# Mutating a nanobody against an Actinomycetes response regulator

The target was a response regulator transcription factor from Actinomycetes, possibly just one domain of it.

Target sequence: MVAPRITAKLIEVALPHLAPPDAGAREGALSALTERERDVFLQVARGLTNSEIAQTLHLSESTVKAHFGRILVKLDLPSRVQAVILAYELGIVSPGS

Starting nanobody, numbered sequentially along the chain: QVQLQESGGGLVQAGGSLRLSCAASGTLDNIFSMGWYRQAPGKEREFVATIFSGGGIAYADSVKGRFTISRDNAKNTVYLQMNSLKPEDTAVYYCAVFRFLLRLRSYWGQGTQVTVSS

Predicted structure:
């Protein structure tokens, strides 16, 4: 497994010419998620491990895993990699942050 | 590549109901979501409701409890049941389809007018 930060960086450099985010798509996707799920989604896209997310958000690692599982189901995403790609496509994270 | 045809708009009195339909055709693989957006005169287009290909549903706070989105997968059609309509719901309602594999692609219908009289 490639480390989460390396995965996020590879995605960031592979998508250098993203179109401007579609505000409607971003709002729709974020509205499907609870506030906690949005928090987890952002940190996953930034390349943090579940342990790091748990520390950052003051949650257990098992709770972080549960939130991320619900994100994948709600947004119909097959993997962590696709979640990171979608976050960049929606403009939730930007290159270099 | 994706064509969207909205129908069901019209004039309705406050407290009334309308049902919008949006039929999608063309290249329909890798659909991420189908949904409804609206734009009132002088305002930016705003999110109303969406249904994701995995079945997840989201609503804007302003319509939650009054509007219901649904989808007929066999017909690639999404519906918006709008109940307890208010004059503030007056807008052009747009159907949108988002396809996602590596890039997010958006497709928009022409819009259907909903007018709610007081």
């Amino acid at each position: 497994m490639v480390a989460p930060r390396i995965t996020a960086k590879l995605i960031e450099v592979a998508l250098p010419h993203l179109a401007p985010p579609d505000a409607g798509a971003r709002e729709g996707a974020l509205s499907a998620l609870t506030e906690r799920e949005r928090d987890v989604f952002l940190q996953v896209a930034r390349g943090l491990t579940n342990s790091e997310i748990a520390q950052t958000l003051h949650l257990s690692e098992s709770t972080v895993k549960a939130h991320f599982g619900r994100i994948l189901v709600k947004l119909d995403l097959p993997s962590r990699v696709q979640a990171v790609i979608l976050a960049y496509e929606l403009g939730i994270v930007s290159p270099g942050s | 590549q994706v064509q969207l045809q909205e129908s069901g708009g019209g004039l309705v009195q406050a407290g009334g109901s309308l049902r919008l339909s949006c039929a999608a055709s063309g290249t329909l693989d890798n659909i991420f979501s189908m949904g409804w957006y609206r734009q009132a005169p002088g305002k930016e287009r705003e999110f109303v409701a969406t249904i994701f290909s995995g079945g997840g549903i989201a609503y804007a706070d302003s319509v939650k409890g009054r509007f219901t989105i649904s989808r007929d997968n066999a017909k690639n059609t999404v519906y918006l049941q709008m109940n307890s309509l208010k004059p503030e719901d007056t807008a052009v309602y747009y159907c949108a389809v988002f396809r996602f594999l590596l890039r997010l692609r958006s497709y928009w219908g022409q819009g259907t007018q909903v007018t709610v009289s007081s």

All structures and binding effects here were computed, not measured.

## Round 1: Arg103His

All told, the Arg103His variant was predicted to bind the target more weakly than the starting design. In the binder's CDR3, Arg103 had only grazed target Leu15, His17, Leu18 and Glu89. Histidine is shorter and mostly uncharged, so it may have suited the acidic Glu89 less well, but the variant could not be placed reliably. The starting design remained the current lead.

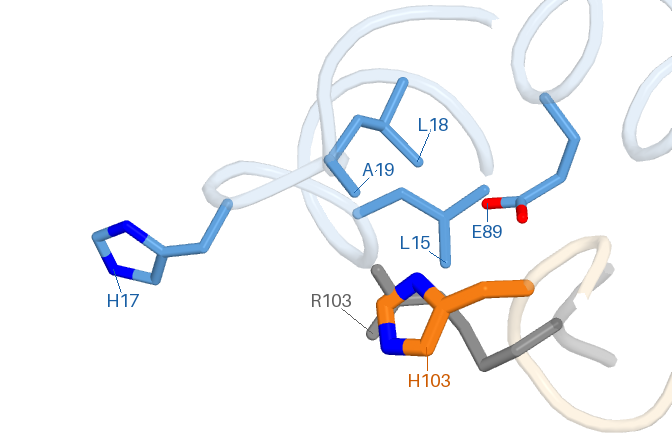
Arg103His overlaid on the earlier pose near target Leu15, His17, Leu18 and Glu89, with the old side chain gray, the new one orange and target residues blue. Each close-up shows one of several predicted models, with close polar atoms joined by dashes; the text follows the consensus of the predictions, so the two can differ.

## Round 2: Gly56Ala

Scoring Gly56Ala suggested better binding to the target. The CDR2 glycine had hardly reached target Lys74, whereas alanine rested against it. Lysine has a long hydrocarbon stem beneath its charge, and the added methyl group probably took advantage of that surface. This variant became the current lead.

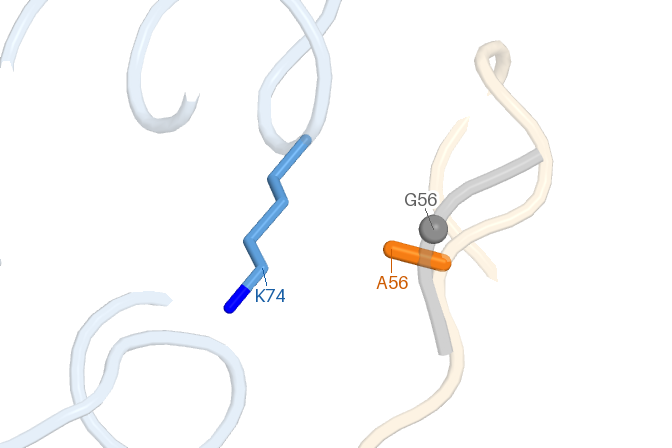
Gly56Ala beside target Lys74.

## Round 3: Phe52Leu

With Phe52Leu, the complex was expected to form more readily. The CDR2 phenylalanine had lain against target Gly28, Ala29, Ala32 and Leu75, and leucine kept only Ala32. Elsewhere, binder Phe32 picked up target Ala29, binder Tyr37 hydrogen-bonded to the backbone of target Gly24, and binder Arg103 settled against target Glu89, although binder Phe100 lost target Gln82. The smaller side chain may have let its neighbors seat better. Leu52 joined Ala56 in the current lead.

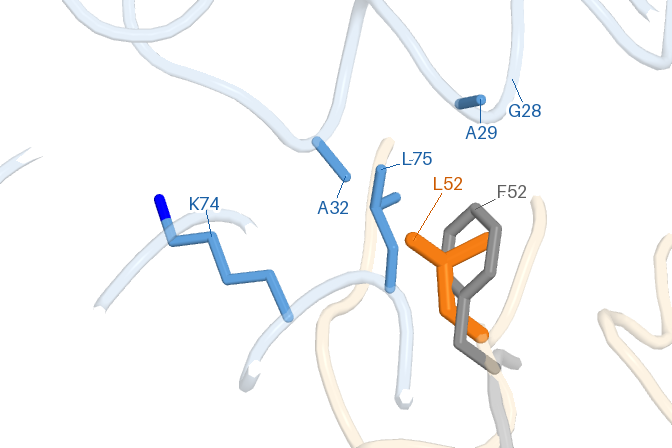
Phe52Leu with target Gly28, Ala29, Ala32, Lys74 and Leu75.

## Round 4: Phe100Leu

Checked in silico, Phe100Leu looked like a downgrade. In CDR3, Phe100 had covered a hydrophobic patch formed by target Leu77, Ile85 and Leu86, while leucine merely brushed the two leucines. Hydrogen bonds from the binder's Leu101 backbone to target Gln82 and from binder Ser106 to target Asp22 also disappeared. This patch seemed to need the ring's breadth, so Phe100 stayed.

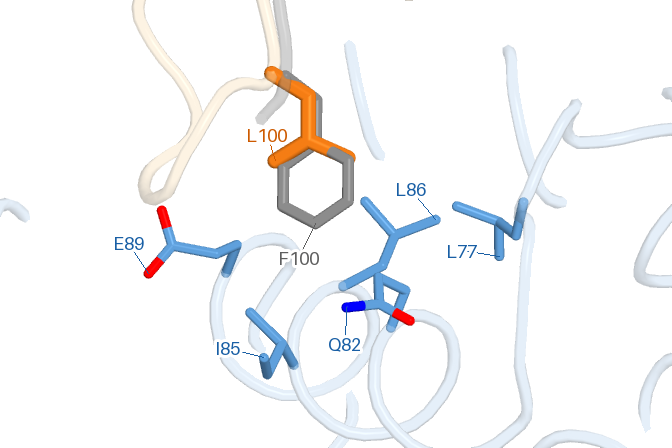
Phe100Leu with target Leu77, Gln82, Ile85 and Leu86.

## Round 5: Thr50Ser, Gly54Ile and Ala58Tyr

The variant carrying Thr50Ser, Gly54Ile and Ala58Tyr was predicted to bind much more weakly. In the binder's CDR2, Thr50 had touched target Gly28, Ala58 had sat against target Ser31 and Ala32, and Gly54 had skimmed target Val73, Lys74 and Asp76. Two large side chains in place of tiny ones could have caused crowding, but no trustworthy pose emerged and no single mutation could be blamed. All three were dropped.

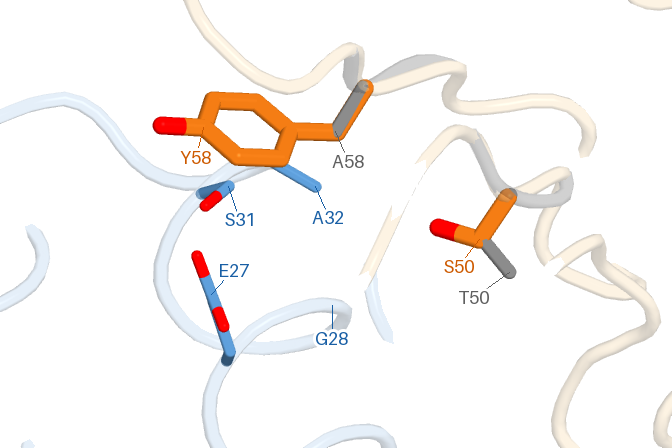
Ala58Tyr and Thr50Ser overlaid on the earlier pose near target Glu27, Gly28, Ser31 and Ala32.

## Round 6: Phe32Ile, Phe100Ile and Leu104Val

Scoring Phe32Ile, Phe100Ile and Leu104Val together suggested far poorer binding. Binder Phe32, in CDR1, had contacted target Ala29, Leu75 and Leu86. In CDR3, Phe100 had covered its hydrophobic patch, and Leu104 had met target Glu89 through packing and a backbone hydrogen bond. The replacements were all hydrophobic but smaller and beta-branched, so shape may have been the problem. The pose was too uncertain to tell, and the current lead stood.

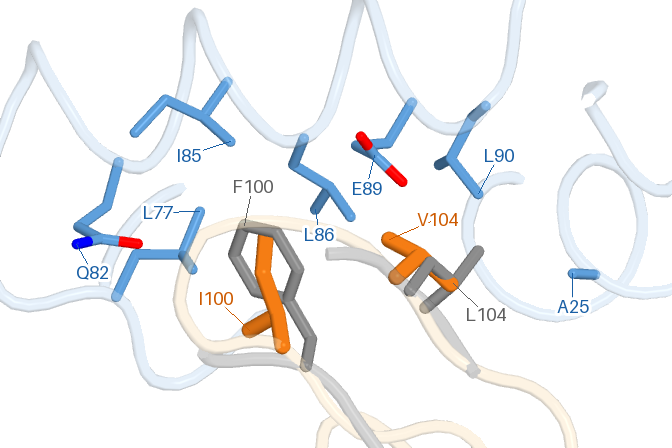
Phe100Ile and Leu104Val with target Leu77, Ile85, Leu86 and Glu89.

## Round 7: Arg103Trp

With Arg103Trp, the complex was expected to form far less readily. In the current lead, binder Arg103 made a salt bridge with target Glu89. Tryptophan gave that up and leaned on target Leu18. Binder Phe100 regained target Gln82, but binder Ser106 lost its hydrogen bond to target Asp22. The new hydrophobic contacts apparently could not replace the polar ones, and arginine was kept.

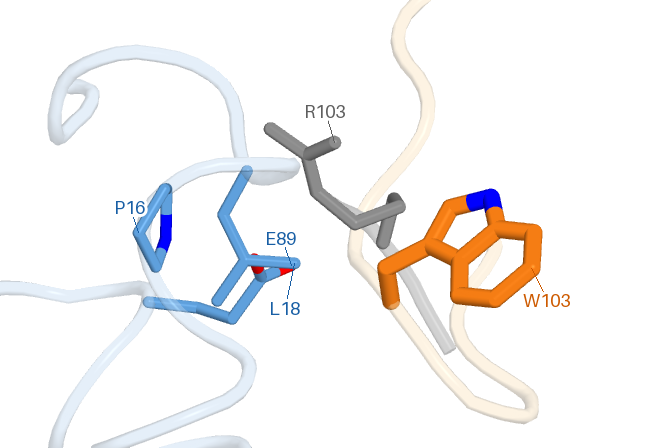
Arg103Trp with target Pro16, Leu18 and Glu89.

## Round 8: Ala58His, Phe100Val and Leu104Arg

In silico, the combination of Ala58His, Phe100Val and Leu104Arg looked like a major downgrade, with no dependable pose. Histidine added bulk where the binder's alanine had met target Ser31 and Ala32, and valine offered much less surface for target Leu77, Ile85 and Leu86. Arginine might in principle have paired with target Glu89, the partner of binder Leu104, but its own effect could not be separated out. None was retained.

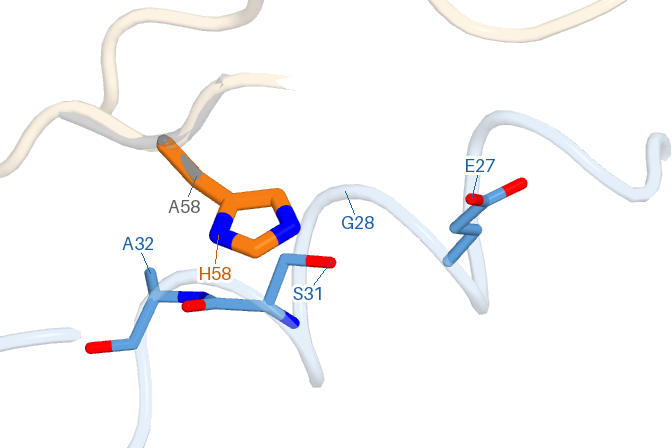
Ala58His overlaid on the earlier pose near target Gly28, Ser31 and Ala32.

## Round 9: Phe32Glu, Phe98Ser and Arg103Lys

Taken together, Phe32Glu, Phe98Ser and Arg103Lys gave much weaker predicted binding. Glutamate put a charge where the binder had faced target Leu75 and Leu86, and serine removed the CDR3 ring that had rested on target Gly24 and Ala25. Both changes plausibly cost hydrophobic packing. Lysine preserved the positive charge that had paired with target Glu89, but it could not be judged in this company, especially without a credible pose. The current lead was unchanged.

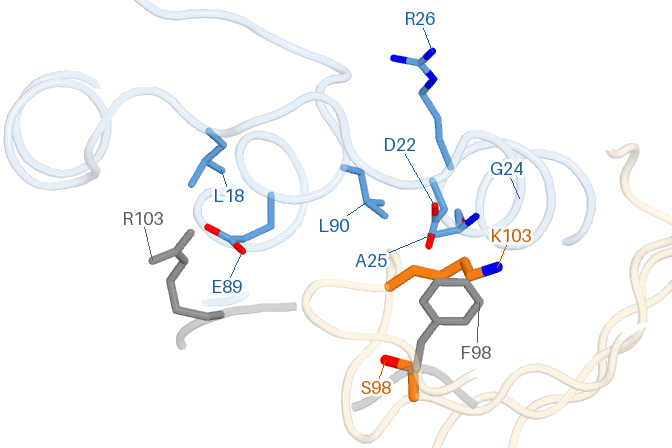
Arg103Lys and Phe98Ser overlaid on the earlier pose near target Asp22, Gly24, Ala25 and Glu89.

## Round 10: Gly54Tyr

Scoring Gly54Tyr pointed to much poorer binding. The binder's glycine had lightly touched target Val73, Lys74 and Asp76, and tyrosine made firmer contact with Val73. However, binder Ala58 lost target Ala32, and the hydrogen bonds from binder Leu101 and Ser106 to target Gln82 and Asp22 vanished. Such scattered losses suggested that the ring shifted the whole binder, or that CDR2 needed glycine's backbone freedom. Gly54 stayed.

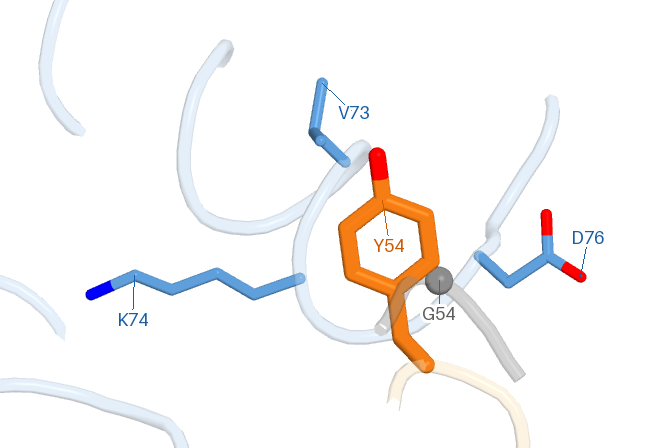
Gly54Tyr with target Val73, Lys74 and Asp76.

## Round 11: Leu52Tyr, Gly54His and Ala56Ser

If the binder took on Leu52Tyr, Gly54His and Ala56Ser, its complex was predicted to form much less readily. These CDR2 mutations put a ring back opposite target Ala32, replaced the glycine near target Val73, and added a hydroxyl to the methyl that had touched target Lys74. Each ran against an earlier result, but the variant had no reliable pose and their shares were unknown. The set was discarded.

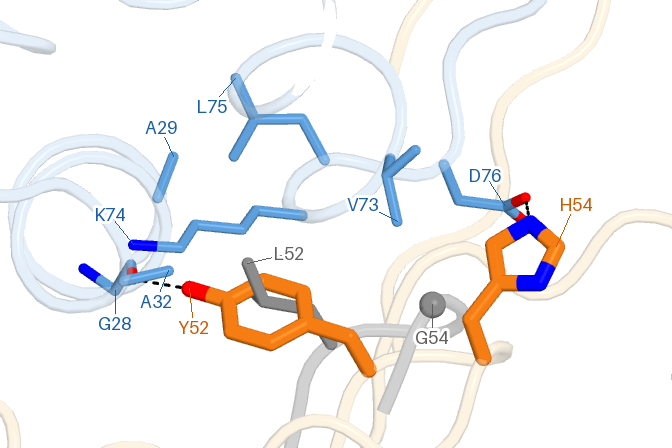
Leu52Tyr and Gly54His with target Ala32, Val73, Lys74, Leu75 and Asp76.

## Round 12: Arg103Leu

Checked computationally, Arg103Leu looked like a large step down. The binder's salt bridge with target Glu89 gave way to glancing contacts with Leu18 and Glu89, and binder Ser106 again lost its bond to target Asp22. Histidine, tryptophan and leucine had now each fallen short, which suggested that arginine's charge and reach mattered here. Arg103 remained.

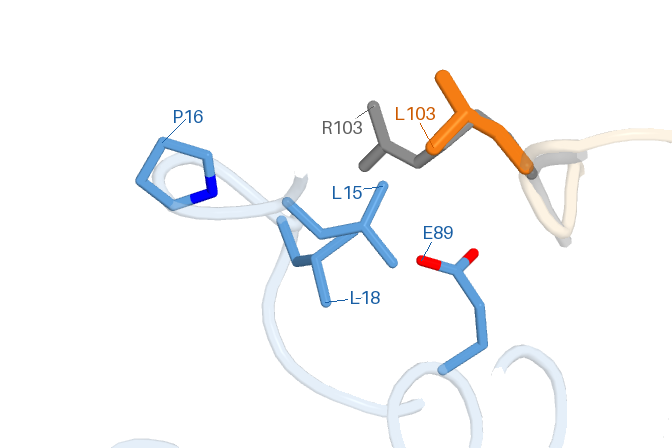
Arg103Leu with target Leu15, Pro16, Leu18 and Glu89.

## Round 13: Ala58Ser

Overall, the Ala58Ser variant was modelled as binding more weakly. The binder's alanine had fitted against target Ser31 and Ala32, whereas serine only skimmed those two and Gly28. Binder Leu52 also came away from target Ala32. A hydroxyl is costly to bury without a hydrogen-bond partner, which may explain why so small a change hurt. Alanine was retained.

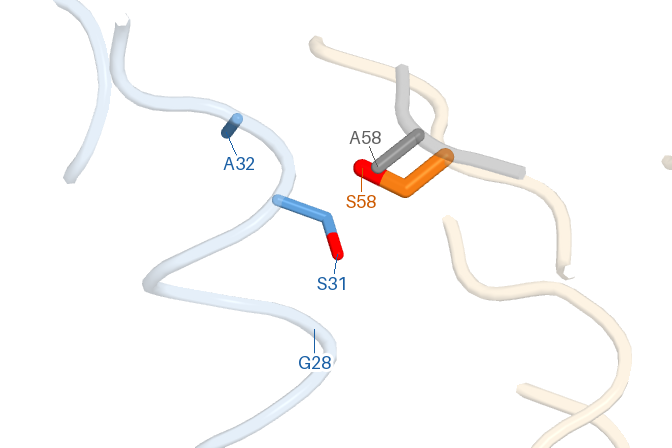
Ala58Ser with target Gly28, Ser31 and Ala32.

## Round 14: Phe98Arg

Scoring Phe98Arg indicated poorer binding to the target. The binder's ring had lain across target Gly24 and Ala25. Arginine kept Ala25 and formed a salt bridge with target Asp22, but lost Gly24. Glycine leaves a helix backbone exposed, and a flat ring covering it was perhaps worth more than the new charge pair. Phe98 stayed.

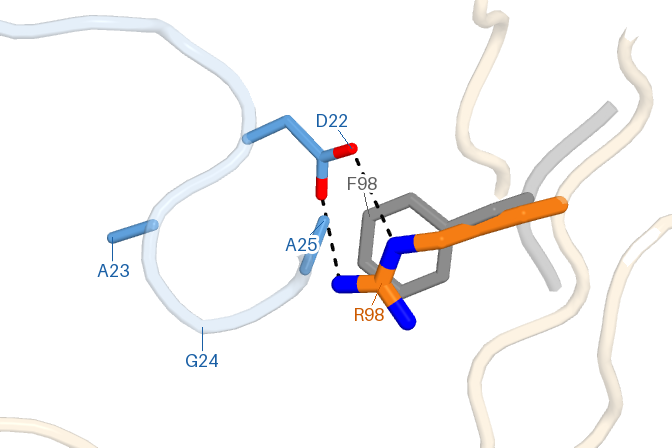
Phe98Arg with target Asp22, Gly24 and Ala25.

## Round 15: Phe32Met, Ser53Gln and Phe98Met

With Phe32Met, Ser53Gln and Phe98Met, the complex was expected to form far less readily. Binder Met32 held target Leu75 and Leu86 but not Ala29, and binder Met98 held target Ala25 but not Gly24. In CDR2, Gln53 touched target Asp76 without the hydrogen bond serine had made. Binder Leu52 gained target Lys74, while binder Ser106 lost its bond to target Asp22. Several modest losses may have added up, and the mutations were not kept.

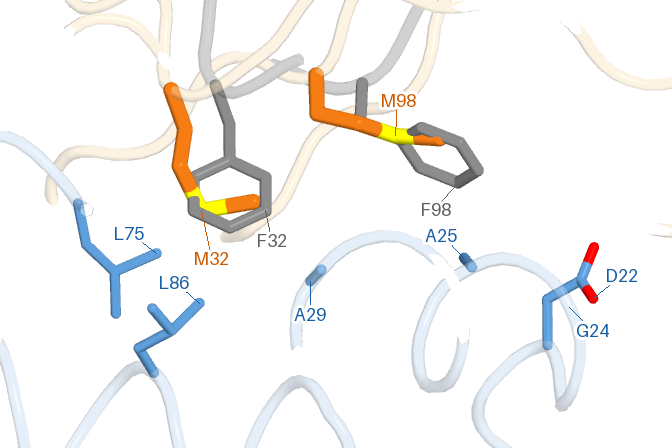
Phe32Met and Phe98Met with target Gly24, Ala25, Ala29, Leu75 and Leu86.

## Round 16: Phe32Leu, Ser33Leu and Ser53Ala

Checked in silico, Phe32Leu, Ser33Leu and Ser53Ala together looked like a major upgrade. Binder Leu32 kept target Leu75 and Leu86 while releasing Ala29. Its CDR1 neighbor, which as serine had made no consistent contact, now covered target Gly28 and Ala29 as Leu33. Binder Ala53 gave up the hydrogen bond to target Asp76 and only grazed that loop.

Binder Phe47 also gained target Ser31, and binder Leu52 gained target Lys74 and Leu75, though the binder's Leu101 backbone lost its bond to target Gln82. Broader hydrophobic packing probably outweighed the lost hydrogen bonds, but no mutation was tested alone. All three entered the current lead.

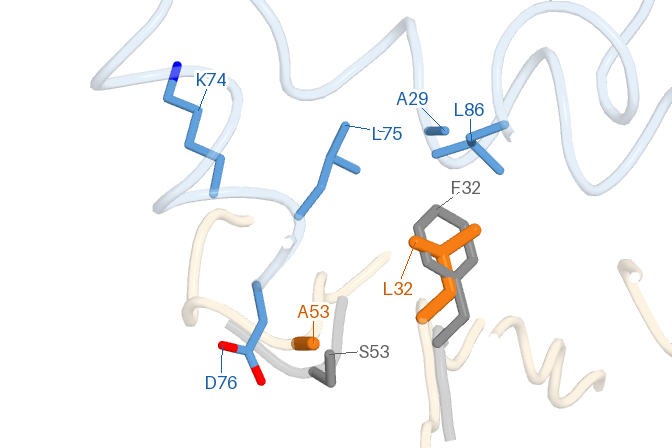
Phe32Leu and Ser53Ala with target Ala29, Lys74, Leu75, Asp76 and Leu86.

## Round 17: Thr50Ser, Leu52Pro and Phe100Tyr

The Thr50Ser, Leu52Pro and Phe100Tyr variant was predicted to bind far more weakly, and its placement was uncertain. Serine removed a methyl near target Gly28. Proline replaced a leucine that now touched target Ala32, Lys74 and Leu75, and could have distorted CDR2. Tyrosine added a hydroxyl to the ring facing target Leu77, Gln82, Ile85 and Leu86. Any of these might have contributed, and the current lead stood.

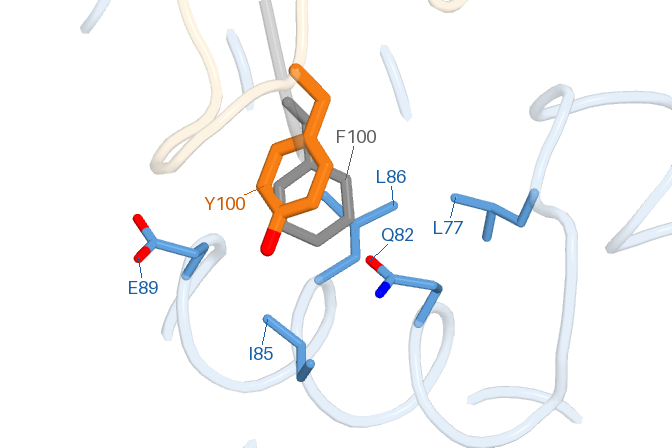
Phe100Tyr with target Leu77, Gln82, Ile85 and Leu86.

## Round 18: Ser106Lys

Scoring Ser106Lys suggested much poorer binding. This CDR3 position traded its hydrogen bond with target Asp22 for a salt bridge, and binder Tyr37 also bonded to Asp22. Meanwhile, binder Leu33 moved from target Gly28 and Ala29 to Ala25, and binder Leu32 lost target Leu75. Accommodating the long lysine seemingly pulled CDR1 off its hydrophobic contacts. Ser106 was kept.

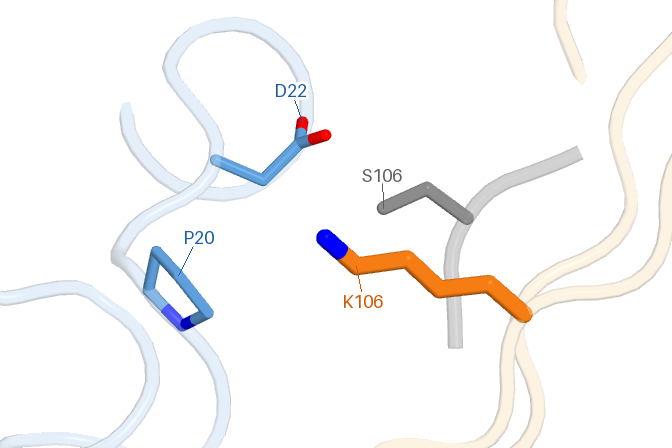
Ser106Lys with target Pro20 and Asp22.

## Round 19: Leu32Gly

If the binder underwent Leu32Gly, its complex was expected to form less readily. Leucine had rested on target Leu75 and Leu86, while glycine scarcely reached Lys74 and Leu75. Binder Phe100 gained target Leu75 but lost Leu77 and Ile85, as though sliding toward the vacancy. New contacts from binder Ala53 to target Asp76 and binder Leu101 to target Pro78 apparently did not compensate, so Leu32 stayed.

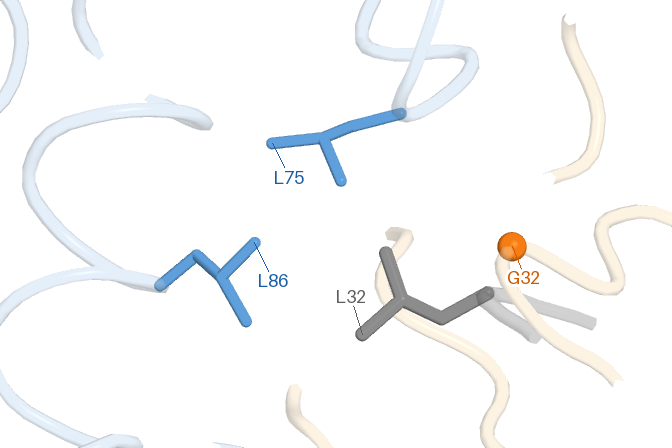
Leu32Gly with target Leu75 and Leu86.

## What the predictions favored for this target

The best design came from round 16 and carried Phe32Leu, Ser33Leu, Phe52Leu, Ser53Ala and Gly56Ala. It was predicted to bind far better than the starting nanobody, with a confidently modelled interface.

Final sequence: QVQLQESGGGLVQAGGSLRLSCAASGTLDNILLMGWYRQAPGKEREFVATILAGGAIAYADSVKGRFTISRDNAKNTVYLQMNSLKPEDTAVYYCAVFRFLLRLRSYWGQGTQVTVSS

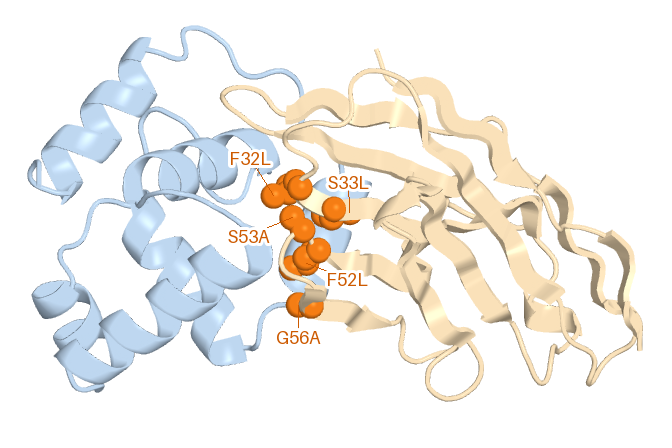
The final complex, with the target pale blue, the binder pale orange and side chains that differ from the start as orange spheres.

The predictions favored well-fitted hydrophobic side chains at the core. Binder Phe100 and Leu32 covered the patch of target Leu75, Leu77, Ile85 and Leu86. Along the target helix from Gly24 to Ala32, the preferred design had a flat ring at binder position 98, leucines at 33 and 52, and alanine at 58, supported by Tyr37, Phe47 and Thr50. Near target Lys74 it kept the binder small, with Ala53, Ala56 and Gly54, whose backbone hydrogen-bonded to that of Lys74.

Two acidic target residues anchored the edges. Glu89 took a salt bridge from binder Arg103 and a backbone hydrogen bond from Leu104, while Asp22 took hydrogen bonds from binder Ser106 and Trp108.

The predictions argued against shrinking binder Phe100, stripping the side chain from position 32, adding bulk at 54, making 58 polar or removing the charge at 103. They also disfavored long basic residues at 98 and 106, where both new salt bridges to target Asp22 came with lost packing and weaker predicted binding.